# Mutating an antibody Fv against a DUF1559 domain-containing protein

The target is a bacterial DUF1559 domain-containing protein: MGSFSDYAENKILDHLFGKGNYTPPTIYVGLSTTDPGDSGAGLSEPSGNGYARVVTTPADWNAAAGGLLDNAHAITLGPATGDWGTLTHFALFDAAGGGHLLLHGALVHPKTIESGDSARFAGGELTVTLD

The starting Fv, numbered sequentially along each chain: VH: QVQLVQSGAEVKKPGSSVKVSCKASGYTFNKYSIEWVRQAPGQGLEWMGIIYTLTGKTDYNQRFKGRVTITADESTSTAYMELSSLRSEDTAVYYCARAGELSGTYLELWGQGTLVTVSS VL: DIVMTQTPLSLSVTPGQPASISCRSSQSLVDPNGFTDLHWYLQKPGQSPQLLIYEVSNRASGVPDRFSGSGSGTDFTLKISRVEAEDVGVYYCMQKLYKEITFGQGTKLEIK

Modelled complex:
Amino acid sequence: MGSFSDYAENKILDHLFGKGNYTPPTIYVGLSTTDPGDSGAGLSEPSGNGYARVVTTPADWNAAAGGLLDNAHAITLGPATGDWGTLTHFALFDAAGGGHLLLHGALVHPKTIESGDSARFAGGELTVTLD
Amino acid sequence: QVQLVQSGAEVKKPGSSVKVSCKASGYTFNKYSIEWVRQAPGQGLEWMGIIYTLTGKTDYNQRFKGRVTITADESTSTAYMELSSLRSEDTAVYYCARAGELSGTYLELWGQGTLVTVSS
Amino acid sequence: DIVMTQTPLSLSVTPGQPASISCRSSQSLVDPNGFTDLHWYLQKPGQSPQLLIYEVSNRASGVPDRFSGSGSGTDFTLKISRVEAEDVGVYYCMQKLYKEITFGQGTKLEIK
């Protein structure tokens, strides 16, 4: 059960084996009420109520070590203007909306988000692995 | 009720190890990280490290240079902190604490503390 | 490491009078989303620390409204509008901008 989506896995393999270069995308953080799965078929993002994916830069992420990479400092989604439900997974995308699922993982702290709440993931809480 | 209950006080000799337990109750254990903080007598608070109980991932304060090992057992809802190669300067009250419900940037629930005394 | 410096380290206050505690960080505690990861704790005599104020100015559940927090960037203040006997203890500011937590040295509040 890896963190990478099927899309991202194919991009990485093609890059390593010279079948197509993959330029590091801008990473957007989103949340899901269900497990997205490697295909992304299970993805269930909140809709409306102030929900939006948050953009990150390379400085927002620690360098990988031992096949593991995590966020360097807090990443915040919100504030919500209505209920988002109970968020159990995070997901990383290459676009603010639409685009491709790149990575996903279970949240360390599942969060029930209601109007006025923000979901705040301290450094280390958003962890991705390659194995 | 929601609480963290720690193991009792310990007296240790220099060079030995101590393992402090922290049992959670009243909430779902693997949904929150557990952090460890210590306080030497008459001194301030010092962060030691964190375990993300869902995954077992840990992050440590580099000042302890690998002397600290934090573990968790979901089946008993218990976190542990082990400090090895004890020195007299490690005499302190050791606390476990849980992150906040909406934010992991602060500690919301604290255990009662465990006094560890290191003396020859 | 982010160094947290509190002043004063000790404070003696007549009951009913105000108290003010300062906390300065060695760098800005504002994250890229504009949140400030500065928090205040009270450790009453013989007790564990308890959360008092989170994210600069938000009172934790059960904290009386005589406690307030303010500040921005690197300079923060905890105020008690009317000190009561139950407020004695050591006050700590704390930051978690990154993965590591650091605390101020503590400010001991006493009743005179």
């Amino acid at each position: 059960m890896g963190s990478f989506s099927d899309y991202a896995e194919n991009k990485i393999l093609d890059h390593l084996f010279g079948k197509g270069n993959y330029t590091p995308p801008t990473i957007y953080v989103g949340l899901s009420t269900t497990d997205p799965g490697d295909s992304g078929a299970g993805l269930s993002e909140p809709s409306g109520n102030g929900y939006a994916r948050v953009v990150t830069t390379p400085a927002d992420w620690n360098a990988a070590a031992g096949g593991l990479l995590d966020n360097a400092h807090a990443i915040t989604l919100g504030p919500a203007t209505g209920d988002w439900g109970t968020l159990t997974h995070f997901a990383l995308f290459d676009a603010a909306g639409g685009g491709h699922l790149l990575l996903h993982g279970a949240l360390v702290h599942p969060k029930t988000i209601e109007s006025g709440d923000s979901a705040r993931f301290a450094g280390g809480e958003l962890t991705v692995t390659l194995d | 009720q929601v609480q963290l209950v720690q193991s009792g006080a310990e007296v240790k000799k220099p060079g030995s190890s101590v393992k402090v337990s922290c049992k959670a109750s009243g909430y779902t254990f693997n949904k929150y990280s557990i952090e460890w903080v210590r306080q030497a007598p008459g001194q301030g608070l010092e962060w030691m490290g964190i375990i993300y109980t869902l995954t077992g991932k840990t992050d440590y304060n580099q000042r302890f240079k690998g002397r600290v090992t934090i573990t968790a057992d979901e089946s008993t809802s218990t976190a542990y902190m082990e400090l090895s190669s004890l020195r007299s300067e490690d005499t302190a009250v050791y606390y476990c604490a849980r992150a906040g419900e909406l934010s992991g940037t602060y500690l919301e629930l604290w255990g009662q503390g465990t006094l560890v005394t290191v003396s020859s | 490491d982010i160094v947290m410096t509190q002043t004063p380290l000790s404070l003696s206050v007549t009951p009913g009078q105000p108290a003010s505690i300062s906390c300065r960080s060695s760098q800005s505690l504002v994250d890229p989303n504009g949140f400030t990861d500065l928090h205040w704790y009270l450790q009453k005599p013989g007790q564990s620390p308890q959360l008092l104020i989170y994210e600069v100015s938000n009172r934790a559940s059960g904290v009386p409204d005589r406690f307030s927090g303010s500040g921005s960037g690197t300079d923060f203040t905890l105020k008690i509008s009317r000190v009561e006997a139950e407020d004695v203890g050591v006050y700590y500011c704390m930051q978690k901008l990154y993965k590591e937590i650091t605390f101020g040295q503590g400010t001991k509040l006493e009743i005179k």

All structures here are computed, and every verdict on binding is drawn from those models rather than measured.

## Round 1

Problem: VH E101, in CDR-H3, only grazes target K111. What does the mutation E101Y do?

Solution: It is predicted to improve binding and joins the running best. VH Y101 hydrogen-bonds through its backbone to target K111 and also bonds to the backbone of target T112. Tyrosine probably seats the loop better along this strand, where glutamate made little use of its charge.

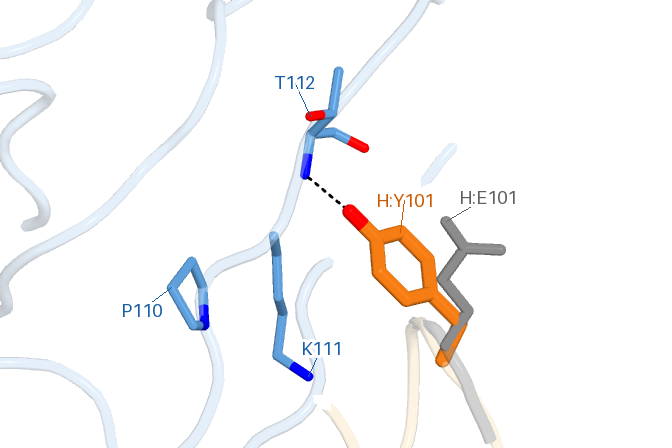
VH E101Y with target P110, K111 and T112, showing the old side chain in gray, the new one in orange and target residues in blue. Only one of the repeated predictions is pictured each time, with dashes for its possible hydrogen bonds; the text follows the consensus of the predictions, so the two can differ.

## Round 2

Problem: VH L102, in CDR-H3, rests against target D117 and shares a backbone-to-backbone hydrogen bond with target R120. How does L102D fare?

Solution: This mutation is predicted to impair binding, so leucine stays. Aspartate loses both contacts and only brushes target K111 and R120, despite their positive charges. VH Y101, S103 and T105 also lose contacts, suggesting that leucine helps position the whole loop.

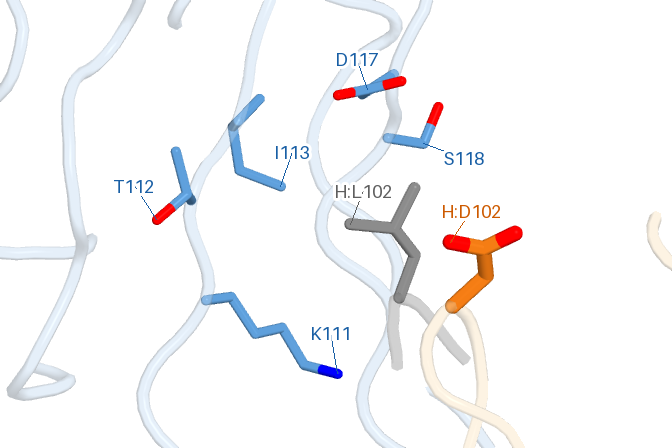
VH L102D with target K111, T112, I113, D117 and S118.

## Round 3

Problem: VL P32, in CDR-L1, lies against target H73. What follows from P32S?

Solution: Serine is predicted to be tolerated, leaving the running best unchanged. It trades that packing for a hydrogen bond to target D60, while VH T55 meets target V108. The exchange appears roughly even.

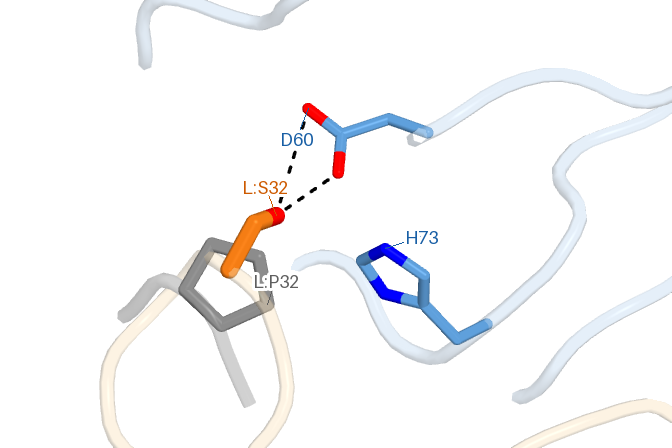
VL P32S with target D60 and H73.

## Round 4

Problem: VH S103, in CDR-H3, sits against target R120. What happens when S103G removes its side chain?

Solution: The result is a predicted loss, and serine is kept. Glycine makes only glancing contacts. Although some packing appears elsewhere, hydrogen bonds vanish from VH Y101 to target K111 and from VH L102 and T105 to target R120. Glycine's flexibility may loosen the loop that aligns these bonds.

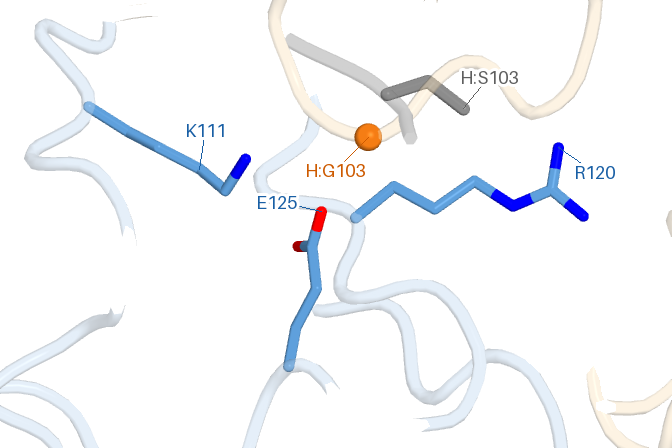
VH S103G with target K111, R120 and E125.

## Round 5

Problem: VL Y98, in CDR-L3, leans on target A72 and H73. How does Y98V compare?

Solution: Predicted binding is about the same, and the mutation is not carried forward. Valine scarcely reaches either residue, and VL P32 leaves target H73. However, VL D31 gains packing with target A74 and a hydrogen bond to target T76, which may compensate.

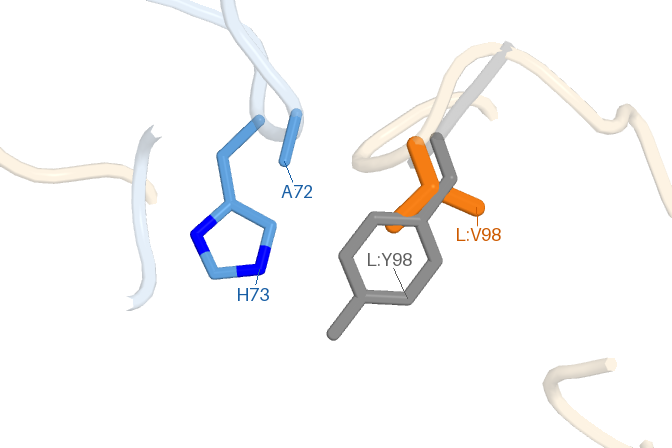
VL Y98V with target A72 and H73.

## Round 6

Problem: VH G104, in CDR-H3, lightly touches target R120, A122 and E125. What is the effect of G104M?

Solution: Methionine is predicted to be tolerated, but the running best keeps glycine. The new side chain packs against target H109 and E125. Losses elsewhere plausibly offset this, including the hydrogen bonds from VH T105 to target R120 and from VL N33 to target T76.

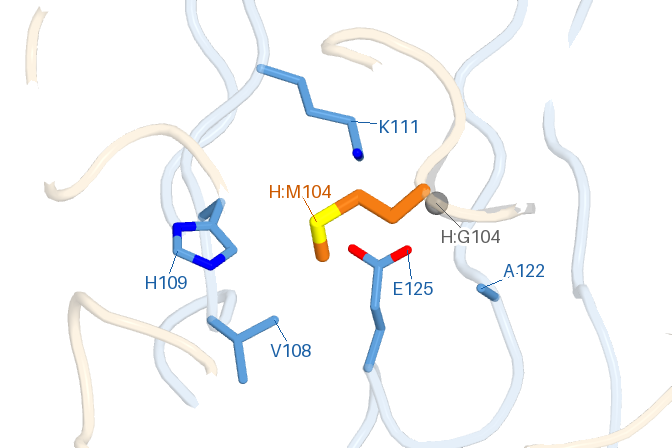
VH G104M with target V108, H109, K111, A122 and E125.

## Round 7

Problem: VH K57, in CDR-H2, forms a salt bridge with target D70, packs against target L68 and T127, and hydrogen-bonds to T127 and the target G124 backbone. What does K57R bring?

Solution: Arginine is predicted to boost binding and enters the running best. It keeps both hydrogen bonds but gives up the salt bridge and packing. VH L54 gains contact with target P110, while VH Y52 and VL N33 lose contacts. These changes do not readily explain the gain.

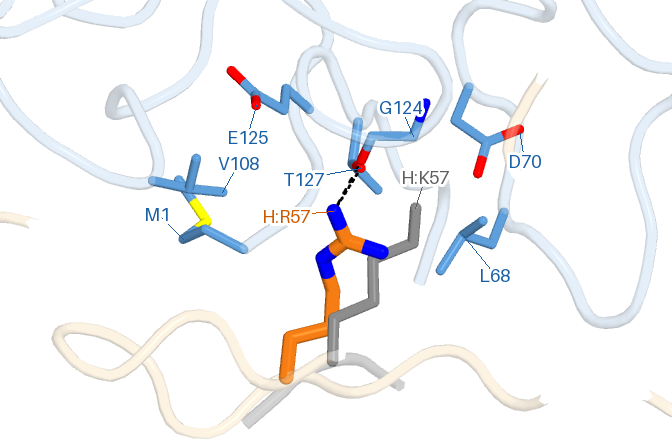
VH K57R with target residues including L68, D70, G124 and T127.

## Round 8

Problem: VH L102 now makes backbone hydrogen bonds to target K111 and R120 while resting on target D117. How does L102N fare?

Solution: It brings a large predicted loss and is discarded. Asparagine only skims target K111 and R120, and VH N30 and S33 lose their backbone bonds to target H109. As with aspartate, a polar group of roughly leucine's size seems unable to replace its nonpolar packing.

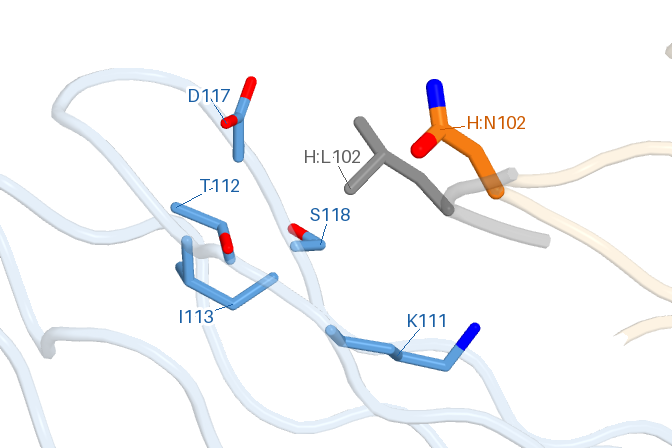
VH L102N with target K111, T112, I113, D117 and S118.

## Round 9

Problem: VL E55, in CDR-L2, forms a salt bridge with target R120. What comes of E55W?

Solution: Tryptophan is predicted to diminish binding sharply, so glutamate remains. The ring lies against target R120 but cannot pair with its charge as a carboxylate does. VH N30, Y32 and S33 all lose their bonds to target H109, suggesting that the lost charge or added bulk shifts the whole Fv.

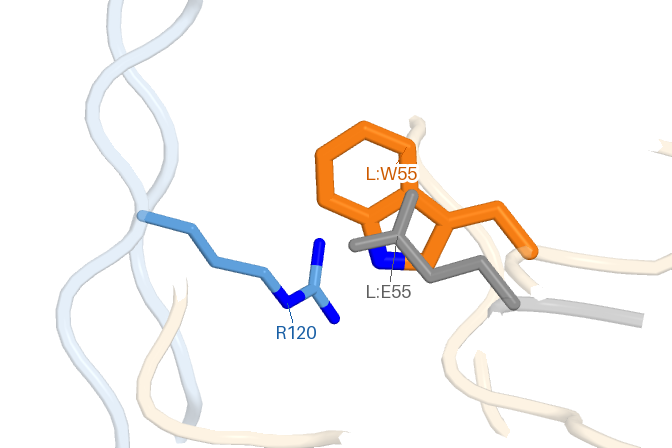
VL E55W with target R120.

## Round 10

Problem: VH S33, in CDR-H1, hydrogen-bonds through its backbone to target H109. What does S33L do?

Solution: The mutation is predicted to be severely damaging and is dropped. Leucine reaches target E125, but VH positions 30 and 33 lose their backbone bonds to target H109, while VH K31 gains one. A larger side chain probably displaces the loop, and new contacts from VH Y52 do not appear to compensate.

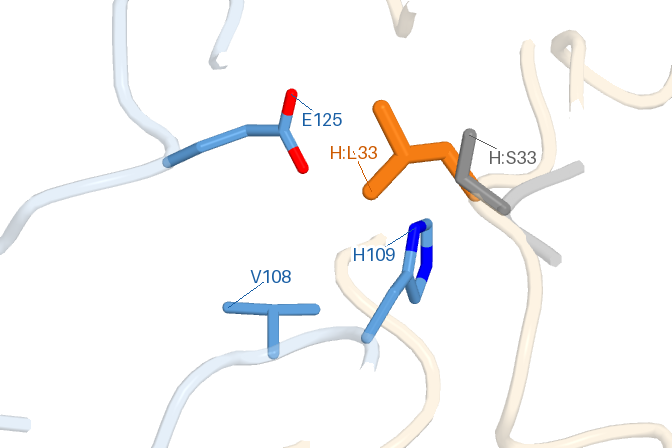
VH S33L with target V108, H109 and E125.

## Round 11

Problem: VH S33 still has its backbone bond to target H109. How does the polar mutation S33N compare with the running best?

Solution: It is predicted to impair binding, though less than leucine, and serine stays. Asparagine hardly meets target V108 and E125. VH K31 engages target H109 and P110, but VH positions 30, 32 and 33 lose their bonds to H109. Small size seems to matter here, beyond polarity alone.

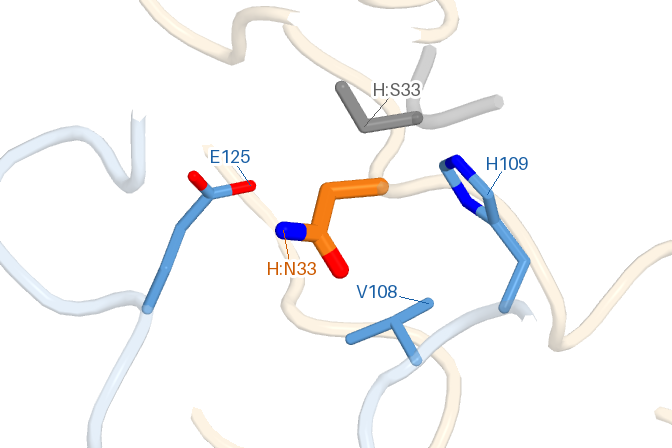
VH S33N with target V108, H109 and E125.

## Round 12

Problem: VL F35, in CDR-L1, packs against target T76 and R120. What happens when F35Y adds a hydroxyl?

Solution: The change is predicted to be neutral and is not adopted. Tyrosine keeps both contacts, and VL N33 settles against target T76. The shared aromatic ring probably does the work.

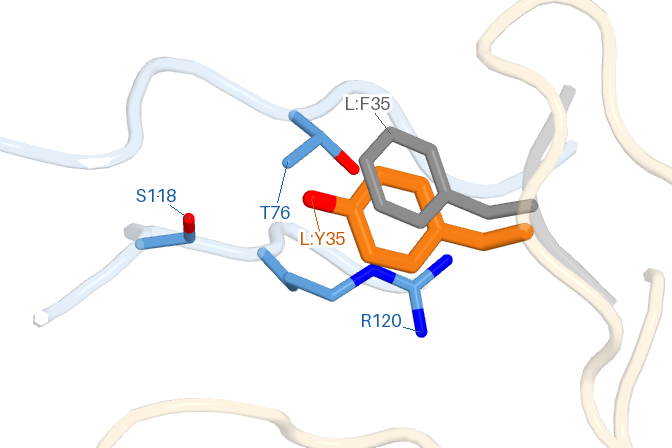
VL F35Y with target T76, S118 and R120.

## Round 13

Problem: VH L102 touches target D117 and bonds through its backbone to target K111 and R120. What is the effect of the aromatic mutation L102F?

Solution: Phenylalanine is predicted to diminish binding greatly, so leucine is retained. It keeps the contacts with target D117 and R120 and adds target I113, but loses the bond to target K111. Together with the polar variants, this suggests that the site needs leucine's shape as well as its hydrophobicity, though the contacts only partly explain so large a loss.

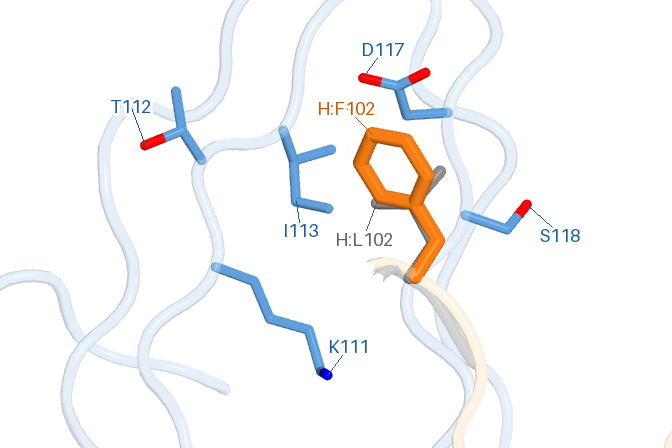
VH L102F with target K111, T112, I113, D117 and S118.

## Round 14

Problem: VH G104 lies just within reach of target R120, A122 and E125. What follows from G104W?

Solution: The outcome is a large predicted loss, and glycine stays. The complex cannot be modelled reliably, so no new contacts can be assigned. A rigid indole may not fit where flexible methionine could, although methionine was tried on an earlier running best.

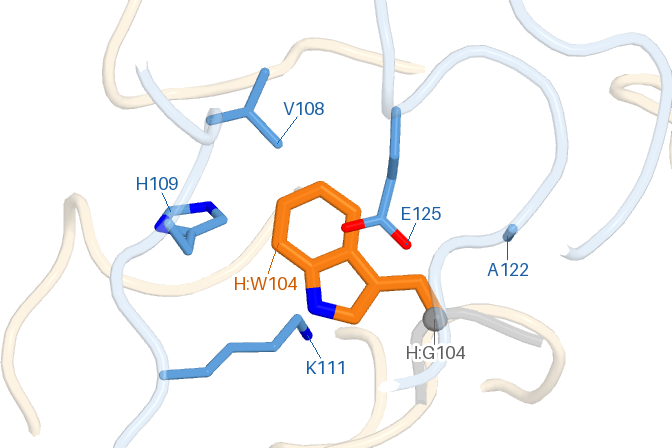
VH G104W with target V108, H109, K111, A122 and E125.

## What does this target want from a binder?

The overall best design carries VH E101Y and VH K57R: VH: QVQLVQSGAEVKKPGSSVKVSCKASGYTFNKYSIEWVRQAPGQGLEWMGIIYTLTGRTDYNQRFKGRVTITADESTSTAYMELSSLRSEDTAVYYCARAGYLSGTYLELWGQGTLVTVSS VL: DIVMTQTPLSLSVTPGQPASISCRSSQSLVDPNGFTDLHWYLQKPGQSPQLLIYEVSNRASGVPDRFSGSGSGTDFTLKISRVEAEDVGVYYCMQKLYKEITFGQGTKLEIK

It shows a large predicted gain over the start, with moderate confidence in the modelled interface.

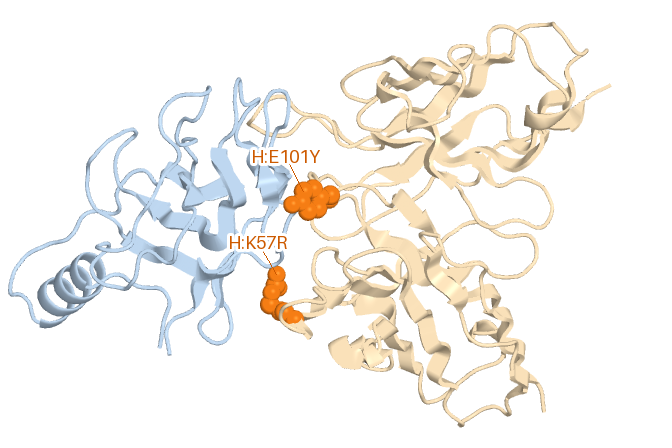
The final complex, with the target in pale blue, the binder in pale orange and the mutated side chains as orange spheres.

The predictions favor a binder that surrounds target R120. Acidic VL D31, D37 and E55 pair with its charge, VL F35 and VH S103 pack against it, and VH L102 and T105 supply hydrogen bonds. Of the three acids, only E55 was varied.

They also favor hydrogen bonds along target H109 to T112, supported by a small serine at VH 33, tyrosine at VH 101 and leucine at VH 102. Near target G124 and T127, arginine is preferred to lysine at VH 57. There is latitude for serine at VL 32, tyrosine at VL 35, valine at VL 98 and methionine at VH 104.

The models argue against polar or aromatic replacements at VH 102, glycine at VH 103, larger residues at VH 33, and tryptophan at VH 104 or VL 55. Extra packing tends to bring no predicted gain when it costs hydrogen bonds or salt bridges to target H109, K111 or R120.